How does a small protein cover a greasy patch while also accommodating the charges around it? That is the problem posed by this site on a nucleotidyltransferase family protein from Ignavibacteriales, where a helix displays hydrophobic side chains among acidic and basic neighbors. The starting design is a 64-residue minibinder that meets the site with two helices.

Target sequence: MSRSELIKILKTLNEETRQKFRGRIVGLFGSYARGDQNETSDVDLLIEKEENISIFVLGGLKVFLEEKLNKRVDIVTTSALRKEIESQIMNELIYL

Starting binder sequence: NNVLDLFTKDELNLMMEIMLDEYVDNWHKHKKYEKEGDTVKAEKYKRILDDIEVLYDAVQEAAQ

The two are predicted to dock like this:
Amino acid sequence: MSRSELIKILKTLNEETRQKFRGRIVGLFGSYARGDQNETSDVDLLIEKEENISIFVLGGLKVFLEEKLNKRVDIVTTSALRKEIESQIMNELIYL
Amino acid sequence: NNVLDLFTKDELNLMMEIMLDEYVDNWHKHKKYEKEGDTVKAEKYKRILDDIEVLYDAVQEAAQ
């Protein structure tokens, strides 16, 4: 799956993410954002969520995205963004 | 008094990232054994999911 195909799919999934999971896909980072992905690469997403969201809801979002993309999805939330990696993520982030 | 006060926000956030991955992995195992009718294993993984939910709530609260 190409980066541009992934971005198109993610944009269409964002409305359901907002409505069903009370979150928003802010952007794509990692290998897909850099363009050095392979067939086994994870899809790395920065997600904004409501404060105090349950892991049941957040886990459901991860399952939902993985099923739609047929790829492993790694989620980093904006509230859990560590300072050590923040610059790297934000420098490569492709906003949706 | 809470032992979670010993950890930094970054450490607690890393714990939450790890717990999310484990939660989804165990959710898949629970669903698999539910479909297969293996009630003993399905209950094992349901309990693990419940335990992670409790721990995640505590870690999330401590990270605020």
């Amino acid at each position: 799956m190409s980066r541009s195909e992934l971005i198109k799919i993610l944009k269409t999934l964002n409305e359901e993410t907002r409505q069903k999971f009370r979150g928003r896909i802010v952007g794509l980072f990692g290998s897909y954002a850099r363009g050095d992905q392979n067939e086994t690469s994870d899809v790395d997403l920065l997600i904004e969520k409501e404060e105090n969201i349950s892991i049941f809801v957040l886990g459901g979002l991860k399952v939902f995205l993985e099923e739609k993309l047929n790829k492993r999805v790694d989620i980093v939330t904006t509230s859990a963004l560590r300072k050590e990696i923040e610059s790297q993520i934000m420098n490569e982030l492709i906003y949706l | 008094n809470n032992v979670l006060d010993l950890f930094t926000k970054d450490e607690l956030n890393l714990m939450m990232e790890i717990m999310l991955d484990e939660y989804v992995d165990n959710w898949h195992k629970h669903k698999k054994y539910e479909k297969e009718g293996d009630t003993v294993k399905a209950e094992k993984y349901k309990r693990i999911l419940d335990d992670i939910e409790v721990l995640y709530d505590a870690v999330q609260e401590a990270a605020q």

Every structure and outcome here is computed, and none is measured in a lab. Each mutant is compared with the parent sequence, meaning the best design up to that point.

## Arginine at 23

Binder Y23, on the first helix, rests against target I55 and F56. What is the net effect of changing Y to R at position 23?

A large net loss in predicted binding, so Y23 stays. The mutant cannot be placed on the target with confidence. A charged side chain is probably a poor substitute for an aromatic ring on this hydrophobic surface.

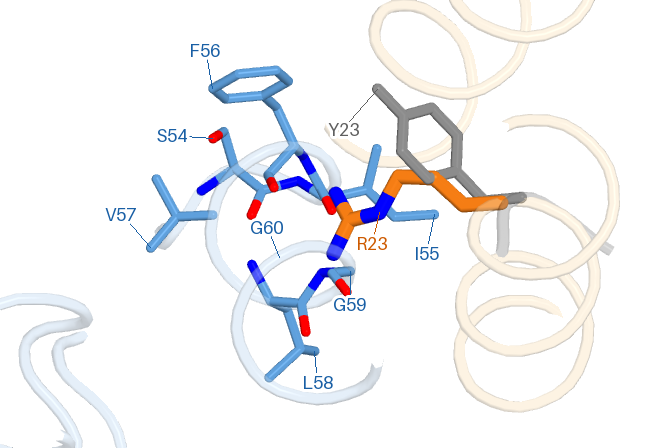
Y to R at position 23, laid onto the parent's pose, with the old side chain gray, the new one orange and target residues, including I55 and F56, blue. Only one of the repeated predictions is pictured each time, with dashes for its possible hydrogen bonds; the text goes by what most predictions agree on, which may be fewer bonds.

## Tryptophan at 20

Binder L20, also on the first helix, sits against target L58 and K62. Should L to W at position 20 go into an affinity-maturation round?

No; it is predicted to undermine binding severely. No reliable arrangement of the complex emerges, perhaps because tryptophan's double ring is too bulky for the space leucine occupies.

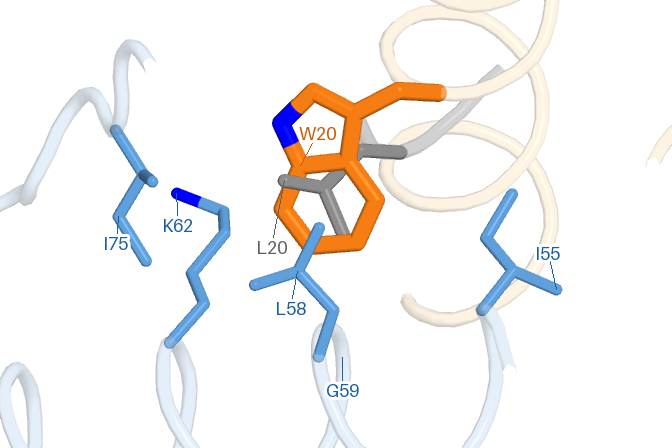
L to W at position 20, beside target L58, K62 and I75.

## Isoleucine at 56

From the second helix, binder Y56 leans on target I55. Suppose Y to I at position 56 is introduced: what happens to binding?

It is expected to weaken greatly, and the parent sequence stands. The binder's placement becomes uncertain. Isoleucine is hydrophobic too, which suggests that tyrosine's reach or flat shape matters here.

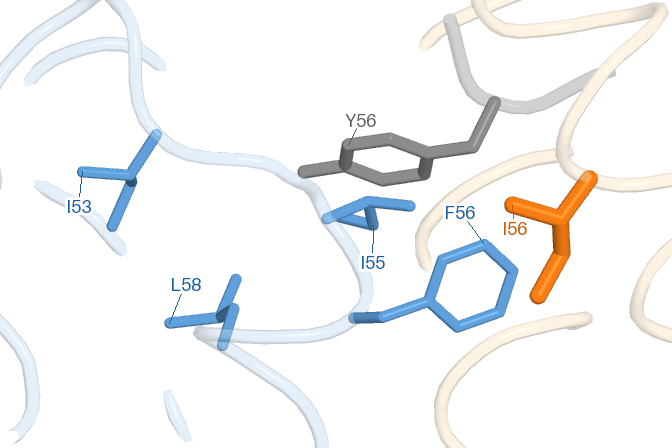
Y to I at position 56, near target I53, I55 and F56.

## Threonine at 23

Y to T at position 23 replaces the binder ring that covers target I55 and F56. Would dropping this mutant from the panel mean missing a better binder?

No, drop it; predicted binding declines. T23 still touches both residues, and binder L49 and E53 now meet target F56. However, binder Q60 loses its hold on target N52 and I53, and binder D10 approaches the like-charged target E84. As with arginine, the loss of the broad aromatic face is a likely cost.

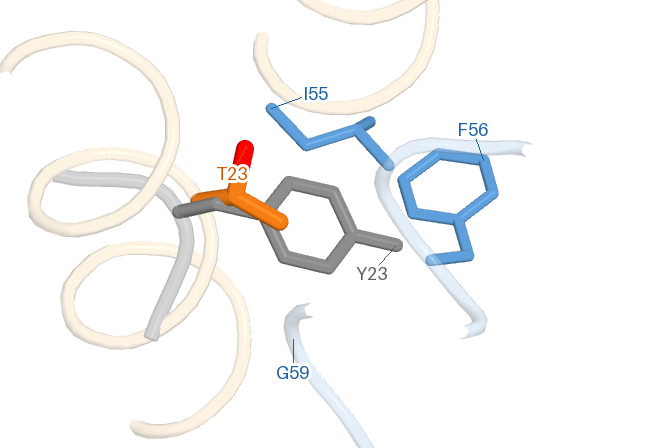
Y to T at position 23, with target I55, F56 and G59.

## Valine at 20

What is the net effect of L to V at position 20, where the binder's leucine contacts target L58 and K62?

Modelled binding falls sharply, so leucine remains. V20 touches target I55 and L58 but no longer K62. Shorter and branched nearer the backbone, valine probably cannot fill the same space, and it is generally less comfortable in a helix.

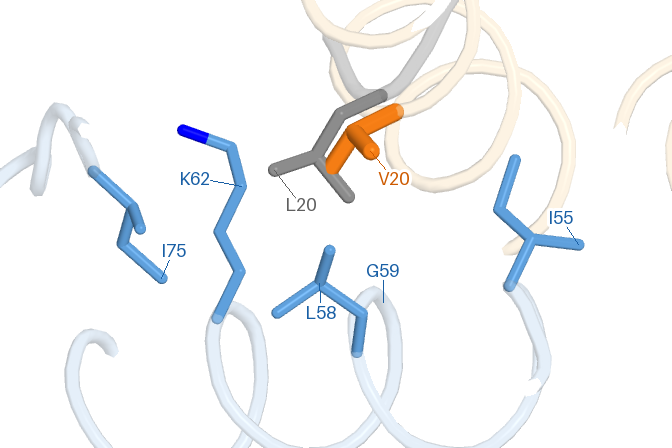
L to V at position 20, among target I55, L58 and K62.

## Isoleucine at 19

Binder M19 only grazes target I55. Does M to I at position 19 belong in an affinity-maturation round?

No; the prediction is for weaker binding. I19 makes the same glancing contact, while binder Y23 gains contact with target G59. These contacts do not explain the decline.

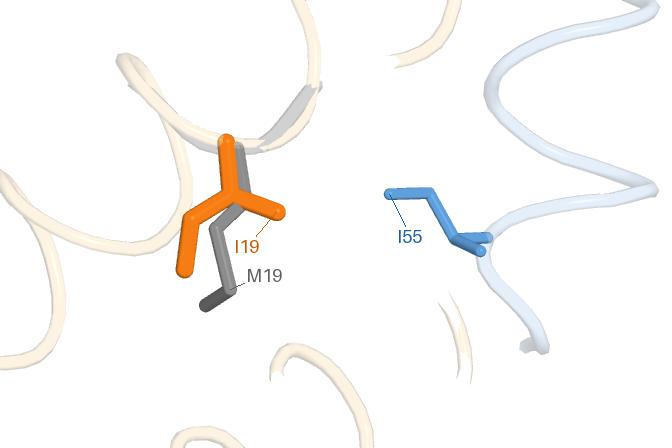
M to I at position 19, next to target I55.

## Glutamate at 20

Suppose the binder receives L to E at position 20, replacing the side chain that lies against target L58 and K62. How does binding respond?

It is predicted to become much weaker, and the replacement is discarded. No trustworthy bound structure results. Although glutamate could in principle pair with target K62, the cost of burying a charge beside target L58 probably outweighs that attraction.

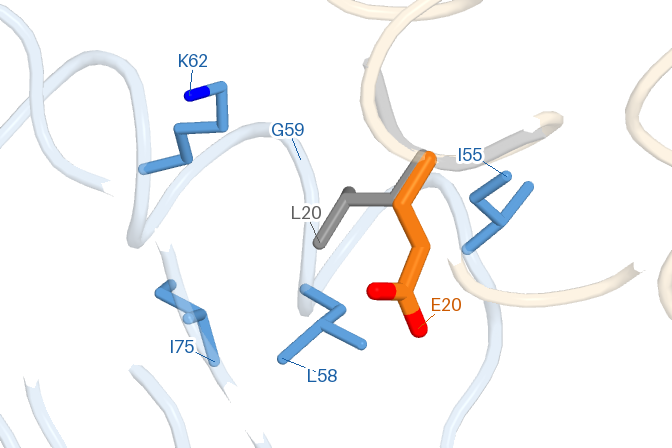
L to E at position 20, laid onto the parent's pose near target L58 and K62.

## Tyrosine at 28

Binder H28, on the first helix, just brushes target V63 and E66. Would leaving H to Y at position 28 off the panel mean missing a better binder?

Yes, keep it; it is predicted to bind better, and Y28 joins the parent sequence. The tyrosine lies against target V63 and hydrogen bonds to target E66. Its longer reach seems to suit this mixed spot, offering a ring to the hydrophobic residue and a hydroxyl to the acidic one.

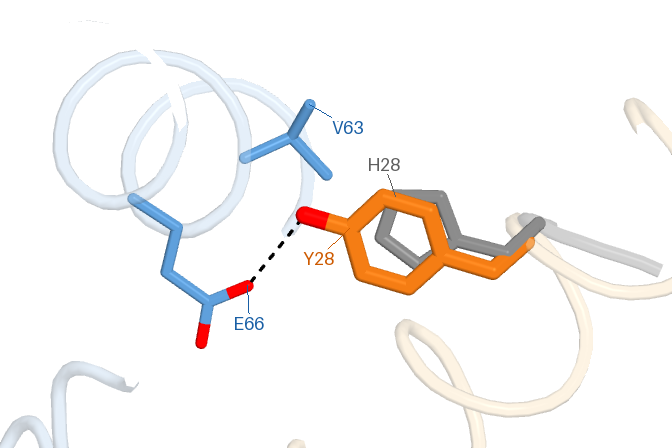
H to Y at position 28, with target V63 and E66.

## Glutamate at 60

On the second helix, binder Q60 touches target N52 and hydrogen bonds to the backbone of target I53. What is the net effect of Q to E at position 60?

Essentially none on computed binding, so Q60 is retained. E60 trades those contacts for a salt bridge to target K49, and binder Q64 loses its hydrogen bond to target N52. Binder D10 and N13 gain hydrogen bonds to the target backbone at E84 and A80, respectively, though D10 also nears E84's negative charge. Gains and losses may simply cancel.

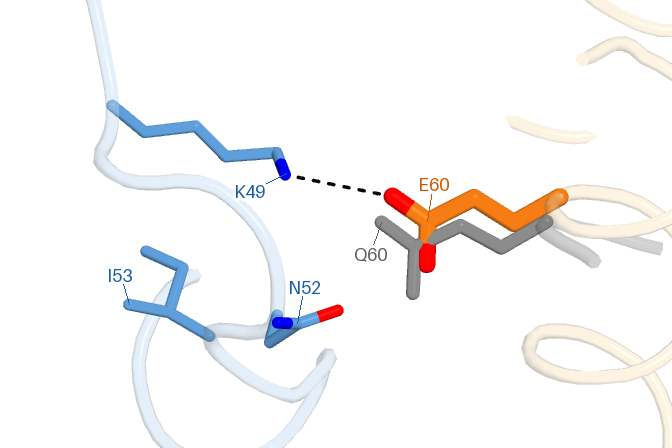
Q to E at position 60, near target K49, N52 and I53.

## Lysine at 17

Binder E17, on the first helix, forms a salt bridge with target R82. Suppose E to K at position 17 reverses its charge: what happens to binding?

It is expected to improve, and K17 is carried forward alongside Y28. The lysine pairs with target D74 instead. Since D74 also lies near binder D21, a positive charge may relieve an acidic cluster. The gain comes even though binder L14 loses contact with target R82 and binder D10 moves close to target E84.

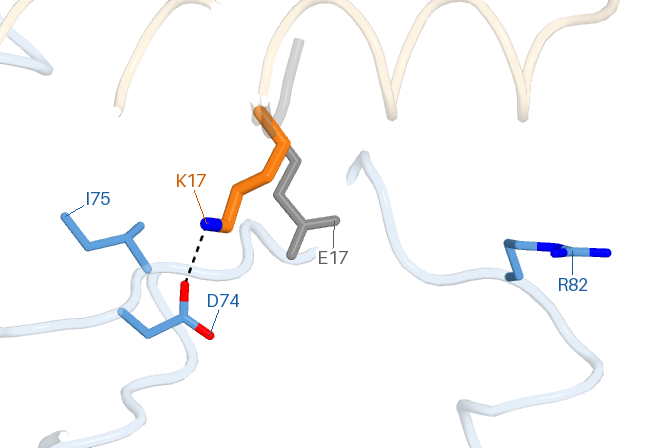
E to K at position 17, with target D74, I75 and R82.

## Tyrosine at 27

Binder W27 rests on target V63. If W to Y at position 27 is dropped from the panel, is a better binder missed?

No, its predicted binding is about the same, and W27 stays. Y27 also rests on target V63, so either aromatic ring appears able to supply this contact.

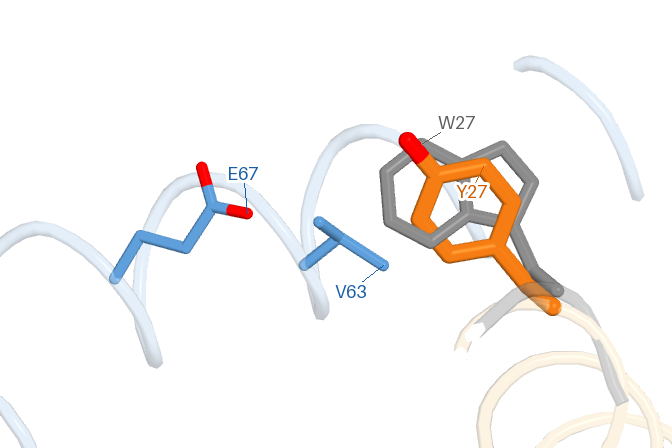
W to Y at position 27, beside target V63 and E67.

## Aspartate at 14

In the current parent sequence, L14 on the first helix has no consistent partner on the target. What is the net effect of L to D at position 14?

A net gain in predicted binding, so D14 joins K17 and Y28. It forms a salt bridge with target R82, the arginine that binder E17 paired with before its replacement. An idle hydrophobic side chain becomes a charge partner, an opportunity that the change at 17 may have opened.

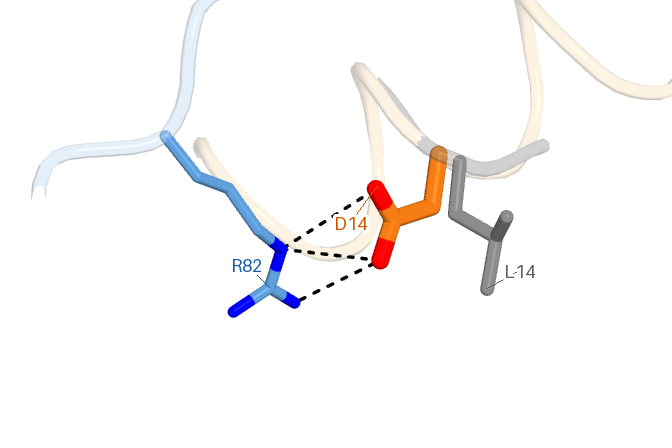
L to D at position 14, next to target R82.

## Glutamine at 30

Binder H30 makes no lasting contact with the target. Should H to Q at position 30 enter an affinity-maturation round?

It is optional; modelled binding seems unaffected, and the parent sequence keeps H30. Q30 does not engage the target either, which probably accounts for the indifference.

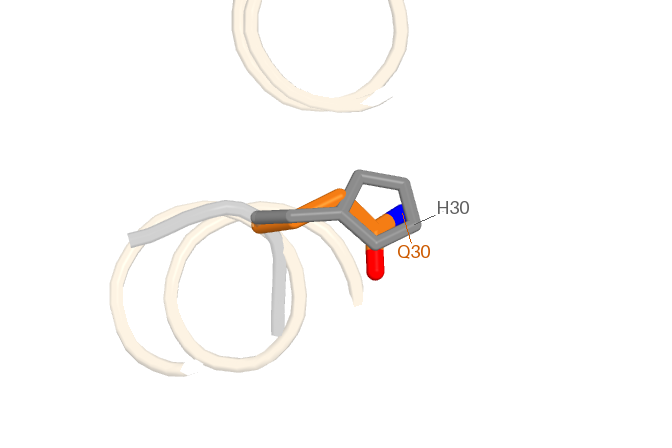
H to Q at position 30, with no target residue close enough to be drawn.

## Tyrosine at 27, alongside D14

Suppose W to Y at position 27 is introduced now that the parent sequence carries D14. With the tryptophan still against target V63, what happens to binding?

Little change is predicted, and W27 again stays. Tyrosine preserves the contact with target V63, and the salt bridge further along the helix does not appear to alter what this position needs.

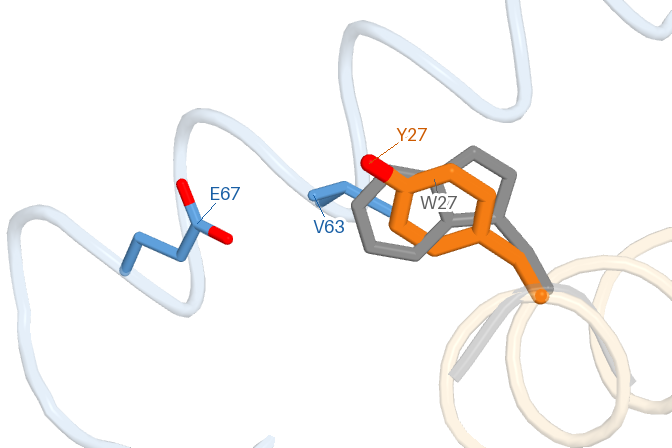
W to Y at position 27 in the D14 binder, with target V63 and E67.

## Isoleucine at 15

Binder M15 lacks any regular contact with the target. Would omitting M to I at position 15 mean overlooking a better binder?

No, it is computed to bind about equally well, so M15 remains. I15 likewise finds no partner, suggesting that this position contributes little to the interface.

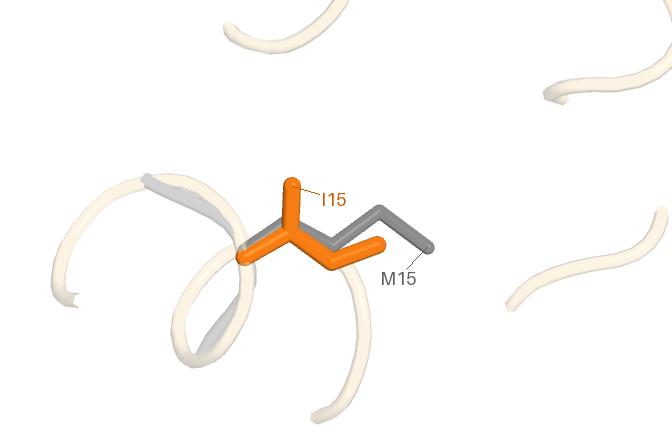
M to I at position 15, with no target residue near enough to show.

## Methionine at 20

Binder L20 still nestles against target L58 and K62. What is the net effect of L to M at position 20?

A net loss in predicted binding, and leucine is kept. M20 holds on to target L58 but exchanges K62 for I75. Being hydrophobic, flexible and similar in size may make methionine less damaging than the earlier replacements here, though it lacks leucine's branched shape.

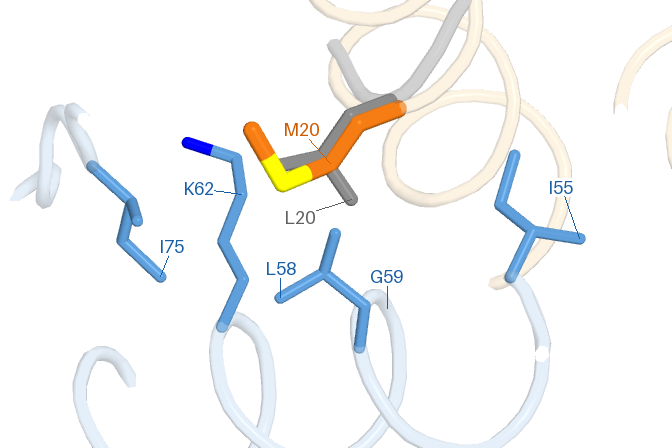
L to M at position 20, among target L58, K62 and I75.

## Arginine at 20

Is L to R at position 20, at the binder's contact with target L58 and K62, one to take into affinity maturation?

No; computed binding suffers badly. R20 touches target L58 and hydrogen bonds to the backbone of target I75, but the K62 contact disappears. The new bond probably cannot pay for putting a positive charge in a largely hydrophobic space near a lysine.

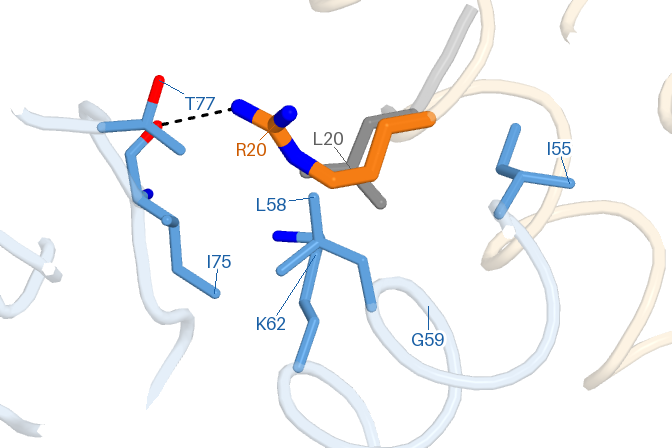
L to R at position 20, with target L58, K62, I75 and T77.

## Lysine at 13

Binder N13 lies against A80 in a target loop. Suppose N to K at position 13 is made: what becomes of binding?

It is expected to weaken, so N13 stays. K13 keeps the contact and adds a hydrogen bond to the backbone of target S79, while binder D14 and K17 settle against target R82 and I75, respectively. The added contacts leave the decline unexplained.

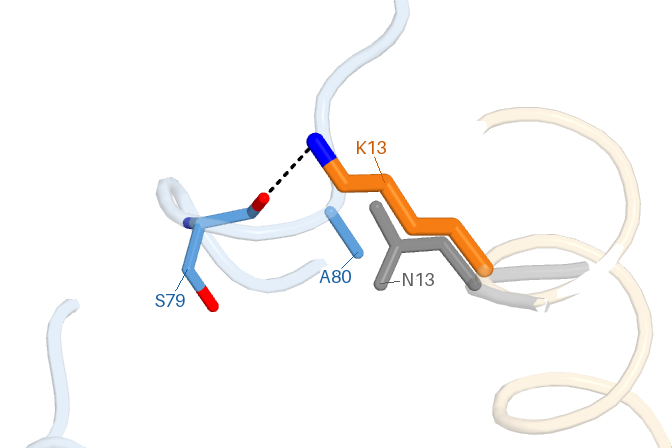
N to K at position 13, near target S79 and A80.

## Tyrosine at 20

L to Y at position 20 puts a ring where the binder's leucine meets target L58 and K62. Would dropping it mean missing a better binder?

No, drop it; predicted binding declines steeply. Y20 touches target L58, G59, K62 and I75 and hydrogen bonds to the L58 backbone, while binder K17 bonds to the backbone of target I75. These contacts alone do not explain the loss, but the ring may be too large to fit without strain, as suspected for tryptophan.

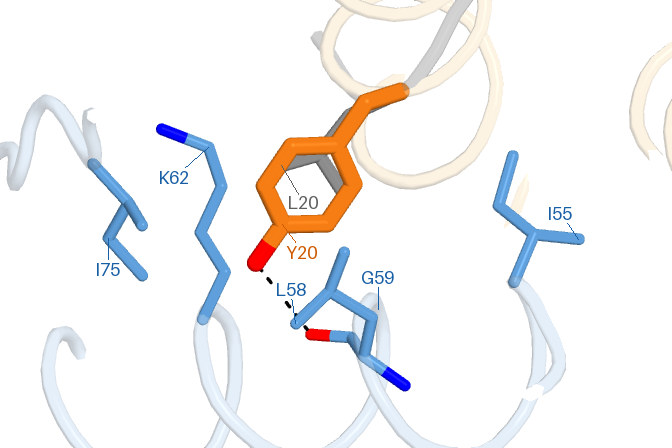
L to Y at position 20, among target L58, G59, K62 and I75.

## What does this target want from a binder?

The best design combines L to D at position 14, E to K at position 17 and H to Y at position 28. It is predicted to bind far better than the starting design, and its interface is modelled with confidence.

Final binder sequence: NNVLDLFTKDELNDMMKIMLDEYVDNWYKHKKYEKEGDTVKAEKYKRILDDIEVLYDAVQEAAQ

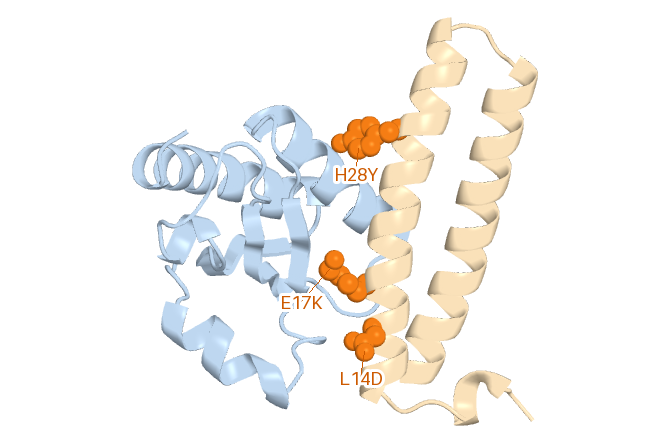
The whole final complex, with the target pale blue, the binder pale orange and the side chains that differ from the start as orange spheres.

At the center, the predictions favor a closely fitted hydrophobic surface: leucine at binder position 20 against target L58 and K62, and tyrosines at 23 and 56 around target I55, with Y23 also covering target F56. Binder position 27 accepts either tryptophan or tyrosine against target V63.

Around that center, they favor side chains matched to their immediate neighbors: aspartate at 14 for target R82, lysine at 17 for target D74, and tyrosine at 28 for target V63 and E66. Binder V24 adds packing, and binder D21 and D25 form salt bridges with target K62 and R72, respectively, though no mutant tests these positions.

The predictions argue against charged, smaller or bulkier residues at binder position 20, where even methionine falls short, and against giving up the rings at 23 and 56. Lysine at 13 and isoleucine at 19 are also disfavored, while the replacements at 15, 30 and 60 make little difference. Extra contacts alone are a poor guide: predicted binding improves when the hydrophobic center is preserved and the charged residues around it receive suitable partners.